# Fitting a minibinder to the helices of a MazG domain

A tryptophan, its broad indole ring flanked by an aspartate and a nearby phenylalanine, was the landmark of this binding site. It belonged to the target, a MazG nucleotide pyrophosphohydrolase domain-containing protein from Caldanaerobius. Every structure and outcome described here was computed, and none was checked by experiment.

Target sequence: MIKEMEERIDRLLIDKGFKKEWDMIYTSLSRDWGEQFAMKVLKFYLMALITSEIGEYINAVKKGLGAQEEQEEWADIFIRLMNIPILDRFDAQKAVEGKMDKNEKRPYMYGTPQEGKR

Starting binder, 92 residues: MSEEEKERLKELFDEVLDEIDTPADLMKFALLVFLDLRLREKRKRKGGDEEISGKEIAEIILEAFKEIDENPDEIPSPEEIKEKAEEIVERI

A model of the two together, with the target as the first chain:
Amino acid sequence: MIKEMEERIDRLLIDKGFKKEWDMIYTSLSRDWGEQFAMKVLKFYLMALITSEIGEYINAVKKGLGAQEEQEEWADIFIRLMNIPILDRFDAQKAVEGKMDKNEKRPYMYGTPQEGKR
Amino acid sequence: MSEEEKERLKELFDEVLDEIDTPADLMKFALLVFLDLRLREKRKRKGGDEEISGKEIAEIILEAFKEIDENPDEIPSPEEIKEKAEEIVERI
């Protein structure tokens, strides 16, 4: 379940000092430039780190480093993605399930809107 | 950090945030975050006036941005970004 993995990742972020890093960034920036700016920076910072993990996955595939390495880099992307709901305190599983419900009702790729229903 | 250093860093933050469009732009942003954090720690430990001006800091940072822009197909790892930030902090 996404919820159980989120809890494991949350503990990892605590134990390895990542949440302390977030707090240091937030505290220093909010003190100088305000809380809205500090939160915006933190969100873009997390997005930048996710992008870096995607880059590592691309490199693993491009260089042919093997299935194990590619899977590890993919896992890093997923773990980093989970940082956003943890920071922003929203239910990642509910968000994904809600979006999946909407996607399952969409027409095929470039299809036209469905005509009227009863 | 001096008020001049803060001013220059804030200007760079604002510029990058306003223009974020590509993965390279996000890498510049991560670099700025690591730099800001590490500079604040370094200046706190020194406990005194810094030797380098805000202009010199901006020039060094913009040089690093140029390197990122020149290699747009090479997305650095989080560790590579941190290492680059440490190199810059050592120069300052």

In the starting model, the binder's first helix lay against target Trp33 and Phe37. Its second helix crossed target Tyr45 and Ala48, while a later loop and the fourth helix reached the region around target Ser52. Each trial mutated the template, meaning the best design so far, and was compared with it.

## The loop and the fourth helix

Trial 1 made Ile75Thr in the binder's loop, where the isoleucine had rested against target Thr51 and Gly55. The variant ranked lower and was dropped. It could not be placed on the target with confidence, so there were no new contacts to interpret. Threonine keeps isoleucine's branched shape but is smaller and more polar, and it may have covered this patch less well.

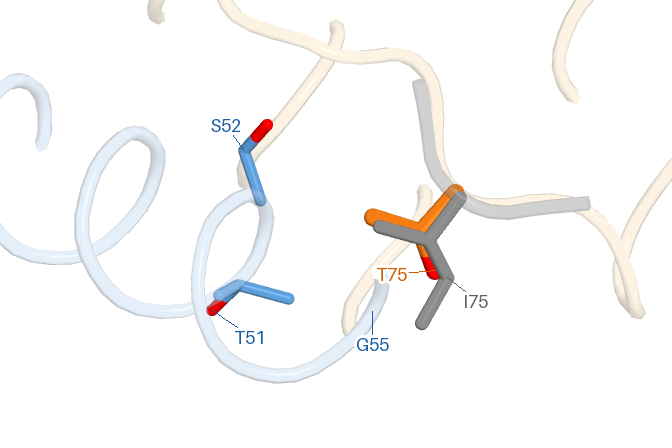
Ile75Thr near target Thr51, Ser52 and Gly55, with the old side chain in gray, the new one in orange and target residues in blue. Each close-up shows one of several predicted models, with close polar atoms joined by dashes; a bond that most other predictions lack is treated as absent in the text.

Trial 2 introduced Pro78Glu in the fourth helix, replacing a proline that touched target Leu49, Ser52 and Glu53. This was predicted to boost binding, and the variant became the template. The glutamate still leaned on Leu49 and formed a salt bridge with target Arg80. That pairing probably outweighed both the like charge of nearby target Glu21 and the loss of binder Ser77's contact with target Glu56.

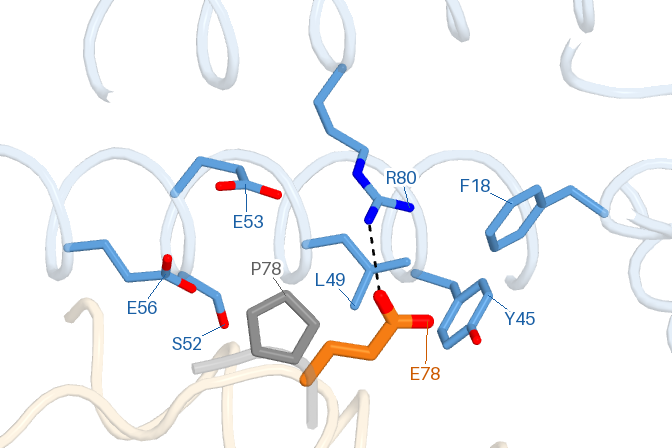
Pro78Glu among target Leu49, Ser52, Glu53 and Arg80.

## Along the second helix

Trial 3 combined Pro23Leu + Ala30Arg. The proline had only grazed target Thr51, and the alanine lay lightly against target Tyr45 and Ala48. The pair underperformed in silico and was set aside. Binder Leu23 now met Thr51, and Arg30 spread over target Tyr45, Ala48 and Leu49, but binder Met27 lost its hold on Ala48 and Thr51. The larger side chains may have disturbed the existing fit, although neither could be blamed individually.

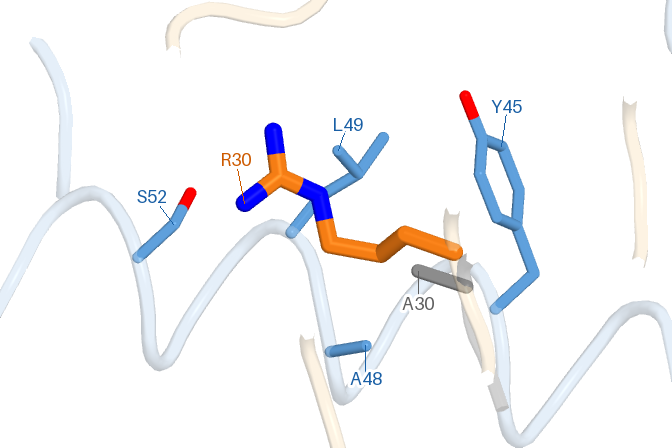
Ala30Arg beside target Tyr45, Ala48, Leu49 and Ser52.

In trial 4, Asp36Gly removed a side chain that made only glancing contact with target Ser28, Leu29 and Trp33. The design was expected to be a much weaker binder, and the template stayed. No reliable pose emerged. Because the aspartate had touched so little, the damage may have been internal: glycine's flexibility tends to destabilize a helix, and this helix carried much of the interface.

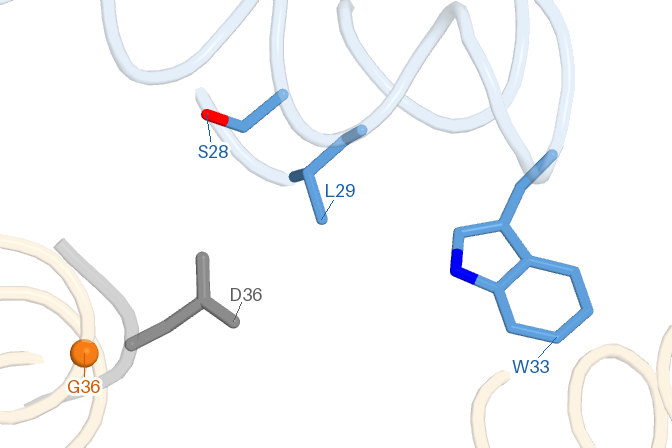
Asp36Gly with target Ser28, Leu29 and Trp33.

Trial 5 paired Met27Gln + Leu37Pro. The methionine had covered target Ala48 and Thr51, and the leucine had sat against target Met24. This variant ranked far lower and was discarded, its position on the target uncertain. Proline lacks the backbone amide hydrogen that a helix relies on, and glutamine put a polar group where a nonpolar one had been. Either change, or both, could have caused the drop.

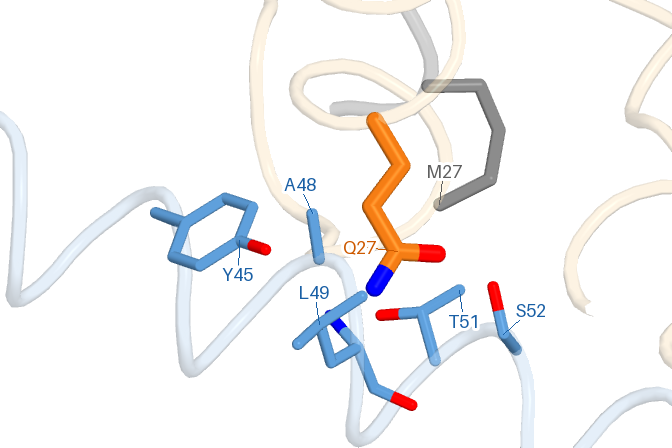
Met27Gln near target Ala48, Thr51 and Ser52, with the variant laid onto the earlier design's pose.

Trial 6 brought Phe34Gln + Asp36Phe. In the template, the phenylalanine just brushed target Glu21, and the aspartate remained at the fringe of target Ser28, Leu29 and Trp33. The combination outperformed the template by a wide margin in silico and replaced it. Binder Gln34 hydrogen-bonded to target Tyr45, while the new Phe36 settled against Leu29 and Trp33. Binder Phe13 also reached target Leu29, and binder Leu37 reached target Ile25, though binder Leu17 left target Phe37. Each new side chain seemed better matched to its surroundings, an amide beside a tyrosine and a ring beside nonpolar groups, but the credit belonged to the pair.

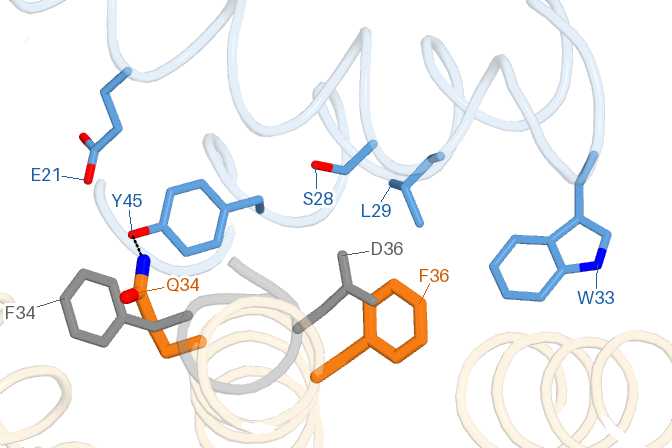
Phe34Gln + Asp36Phe with target Glu21, Leu29, Trp33 and Tyr45.

Trial 7 tested Ala30Lys + Phe36Tyr, changing an alanine that touched target Tyr45 and the ring that lay on target Leu29 and Trp33. Together they were predicted to diminish binding and were not kept. Binder Lys30 reached target Ala48 and hydrogen-bonded to target Ser52, while Tyr36 bonded to target Asp32 and the backbone of target Ser28. Meanwhile, binder Ile75 came away from target Thr51 and Gly55, and binder Pro76 lost its backbone hydrogen bond to Ser52. The lysine may have displaced the loop, although the paired mutations left that uncertain.

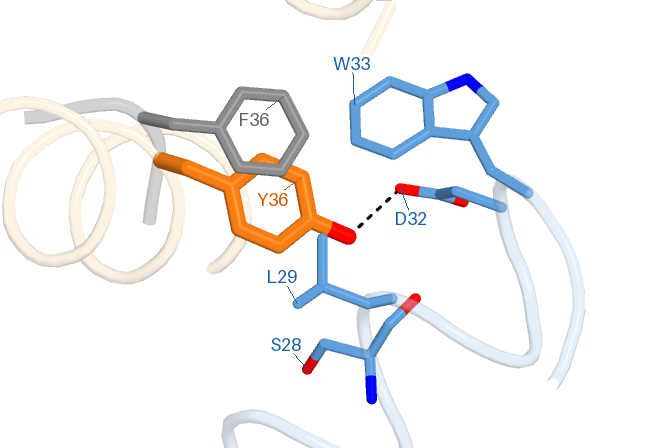
Phe36Tyr beside target Ser28, Leu29, Asp32 and Trp33.

## The tryptophan patch and the distant loop

Trial 8 moved to the first helix with Lys6Asn. The lysine had lain against target Asp32 and Trp33, forming a salt bridge with the former and a backbone hydrogen bond with the latter. The variant ranked about level with the template, which was retained. Asparagine hydrogen-bonded to both target residues and still touched Trp33, suggesting that a neutral polar group could stand in for the charge.

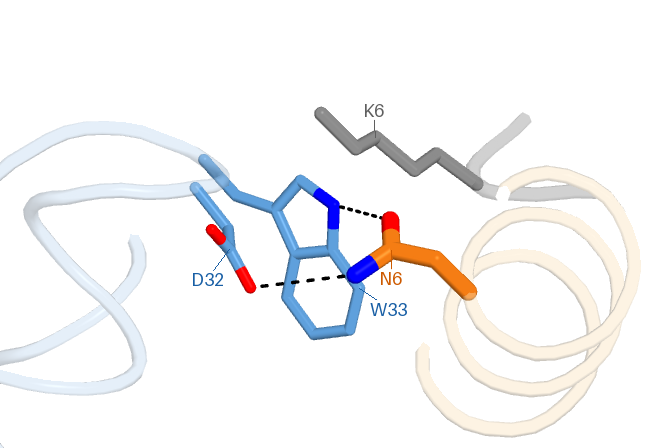
Lys6Asn at target Asp32 and Trp33, with the old binder laid onto the new pose.

Trial 9 returned to the loop with Ile75Gln, again replacing the isoleucine over target Thr51 and Gly55. The result was expected to be a weaker binder and was not carried forward. Glutamine touched the same residues, and binder Pro23 gained contact with Thr51, so the contacts alone did not explain the decline. Taken with the threonine variant, it suggested a preference for a nonpolar side chain here.

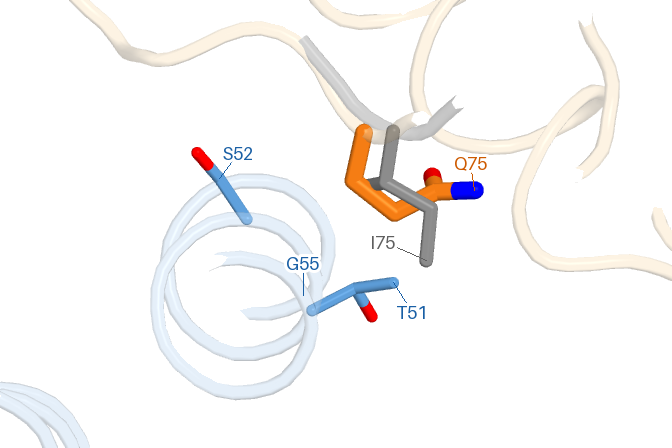
Ile75Gln over target Thr51, Ser52 and Gly55.

In trial 10, Phe13Leu replaced a first-helix ring nestled among target Leu29, Trp33, Phe37 and Val41. It underperformed in silico, so phenylalanine stayed. Leucine kept Trp33 and Phe37 but no longer reached the others. Binder Phe36 also lost Trp33, and binder Phe29 lost target Tyr45. A new salt bridge from binder Asp14 to target Lys40 did not make up the difference. The large ring probably both filled the hollow and supported its neighbors.

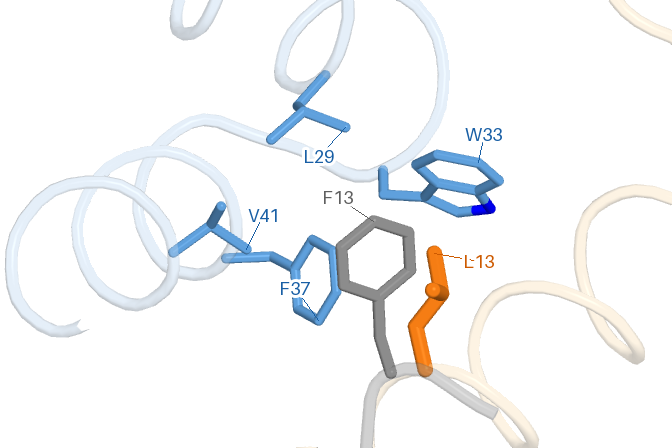
Phe13Leu among target Leu29, Trp33, Phe37 and Val41.

Trial 11 made Lys6Phe, exchanging the lysine that bridged to target Asp32 and touched target Trp33. The mutation was predicted to diminish binding sharply and was rejected. Phenylalanine lay against Asp32 alone, with neither the salt bridge nor the backbone hydrogen bond. A nonpolar ring beside a carboxylate can hinder its access to water without offering a polar partner, which may explain the penalty.

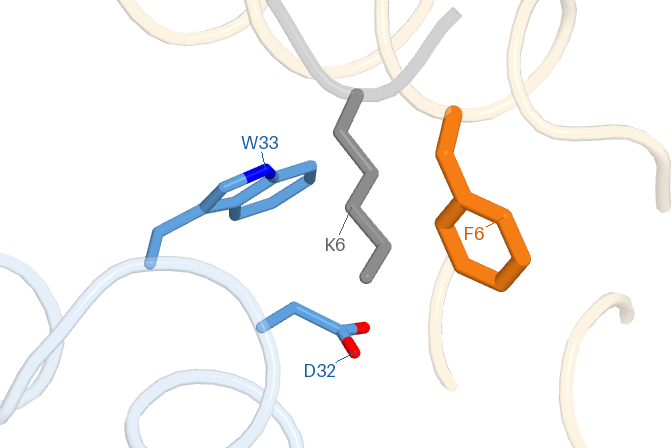
Lys6Phe next to target Asp32 and Trp33.

Trial 12 applied Phe36Ile to the second-helix ring resting on target Leu29 and Trp33. The design ranked lower, leaving the template unchanged. Isoleucine made no consistent contact with the target. Being hydrophobic was apparently not enough, and the position seemed to need the reach and flat face of an aromatic ring.

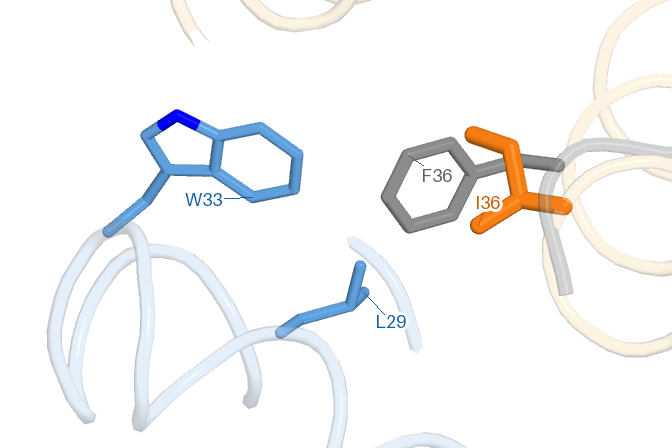
Phe36Ile facing target Leu29 and Trp33.

Trial 13 tried Lys6Ile, once more replacing the lysine at target Asp32 and Trp33. This variant was expected to be a weaker binder and was also set aside. Isoleucine preserved the packing and the backbone hydrogen bond but could not form the salt bridge. A distant new bridge between binder Glu74 and target Lys63 did not rescue it. Since asparagine had been tolerated and phenylalanine had not, the likely requirement was a side chain able to hydrogen-bond to Asp32.

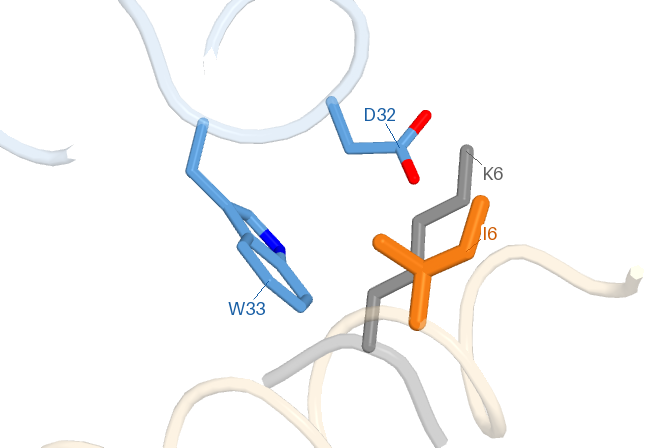
Lys6Ile against target Asp32 and Trp33.

With Phe13Val, trial 14 put a still smaller residue in place of the ring that spanned target Leu29, Trp33, Phe37 and Val41. The template stood, as the variant underperformed in silico. Valine touched only Phe37. As in the leucine variant, binder Phe36 lost Trp33 and binder Asp14 paired with target Lys40. The repeated pattern supported the idea that Phe13 helped hold the aromatic cluster together.

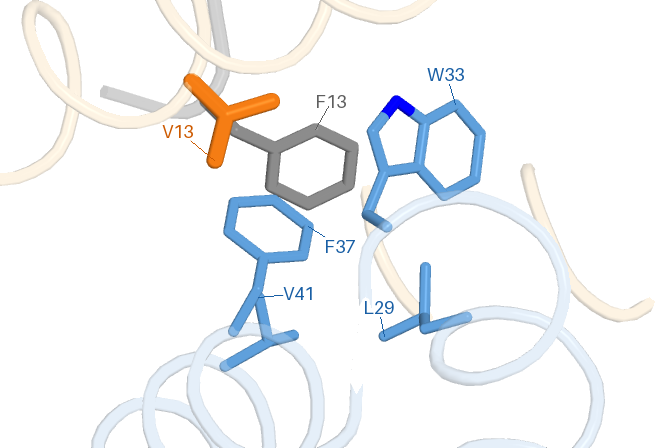
Phe13Val with target Leu29, Trp33, Phe37 and Val41.

## The hydrophobic middle and its rim

Trial 15 made Phe29Leu in the binder's second helix, where the ring had pressed against target Val41, Phe44 and Tyr45. The variant ranked higher and became the template. The leucine touched only Phe44, but binder Leu17 regained target Phe37 and binder Leu26 picked up target Met47. A smaller side chain may have let the neighboring residues sit closer. The same substitution had been costly at position 13, so its effect evidently depended on the surroundings.

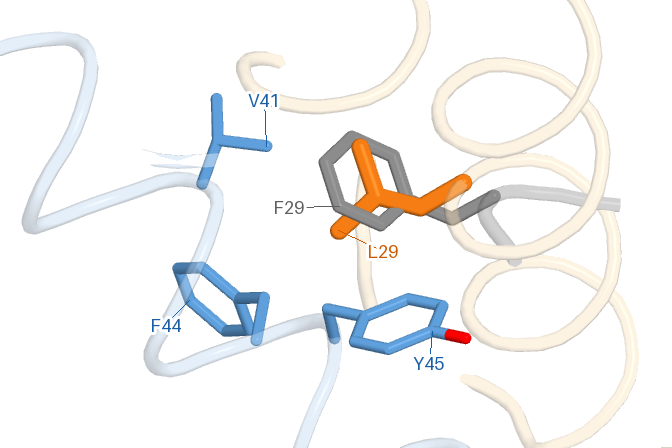
Phe29Leu beside target Val41, Phe44 and Tyr45.

Trial 16 joined Asp14Ser + Phe36Tyr. The aspartate had skimmed target Phe37, and the phenylalanine now contacted target Ser28, Leu29 and Trp33. Predicted binding was essentially unchanged, and neither mutation was adopted. Serine remained as peripheral as the aspartate. Tyrosine kept the ring's contacts and added hydrogen bonds to target Asp32 and the backbone of target Ser28 and Leu29, with no evident net benefit.

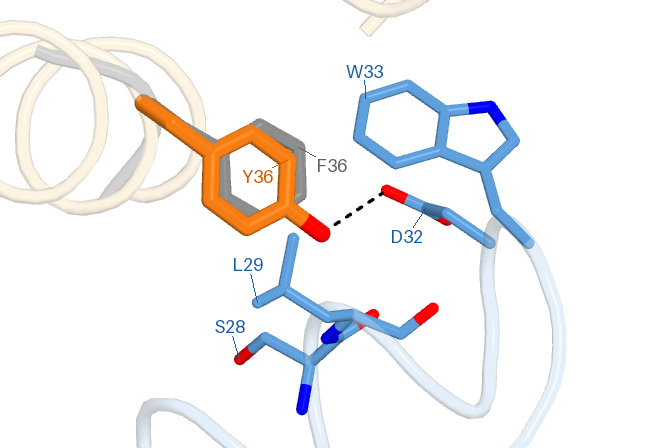
Phe36Tyr, from the Asp14Ser + Phe36Tyr variant, with target Ser28, Leu29, Asp32 and Trp33.

Trial 17 made Phe36Tyr alone, at the same ring over target Ser28, Leu29 and Trp33. It performed about as well as the template in silico, and phenylalanine was retained. The hydroxyl again bonded to target Asp32 and the Ser28 backbone, perhaps only repaying the cost of giving up its bonds to water. The result suggested that Asp14Ser had mattered little. It also pointed to Ala30Lys as the liability in trial 7, although that trial used an earlier template.

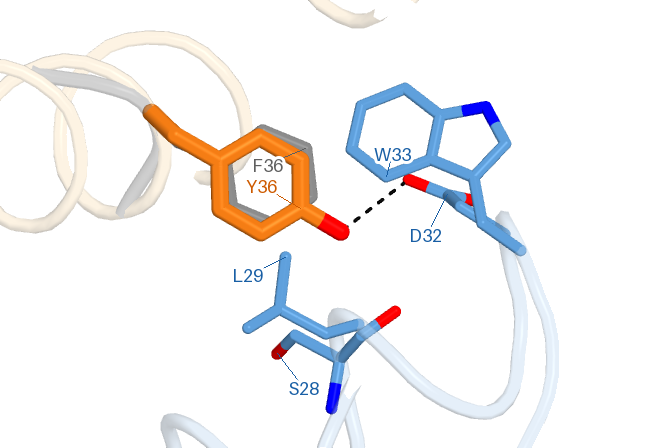
Phe36Tyr near target Ser28, Leu29, Asp32 and Trp33.

Trial 18 introduced Lys10Arg in the first helix, where the lysine lay along target Trp33 and Phe37. The ranking hardly moved, and the template was kept. Arginine touched the same rings, probably because both residues offer a long, partly nonpolar chain with a positive tip.

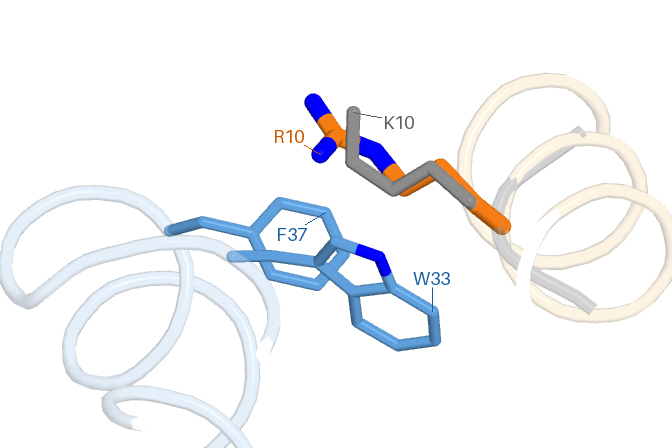
Lys10Arg along target Trp33 and Phe37.

## The whole interface

The best design was the template from trial 15, carrying Phe29Leu + Phe34Gln + Asp36Phe + Pro78Glu. It ranked far higher than the starting binder, and its interface was predicted with confidence.

Final binder: MSEEEKERLKELFDEVLDEIDTPADLMKLALLVQLFLRLREKRKRKGGDEEISGKEIAEIILEAFKEIDENPDEIPSEEEIKEKAEEIVERI

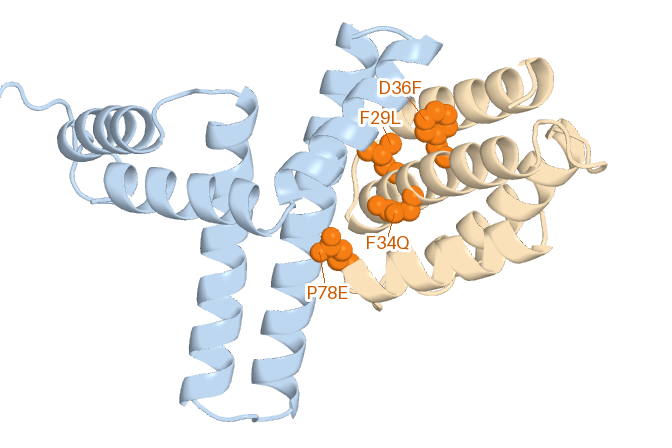
The final complex, with the target in pale blue, the binder in pale orange and the side chains that differ from the start as orange spheres.

Overall, the predictions favored aromatic side chains around target Leu29 and Trp33: phenylalanine at binder position 13, and phenylalanine or tyrosine at 36. Smaller aliphatic replacements ranked lower at both. Against target Phe44, however, leucine was preferred to phenylalanine at binder position 29. Isoleucine at 75 suited target Thr51 and Gly55 better than either polar alternative.

The favored polar residues had specific partners. Binder position 6 took lysine or asparagine beside target Asp32, and Glu78 paired with target Arg80. Gln34, which arrived together with Phe36, hydrogen-bonded to target Glu21 and Tyr45 in the final model. Position 10 accepted lysine or arginine along target Trp33 and Phe37.

The predictions argued against hydrophobic residues at binder position 6 and glycine at 36. More tentatively, because these were tested only in pairs, they also disfavored proline at 37 or glutamine at 27, and long, positively charged side chains in place of Ala30.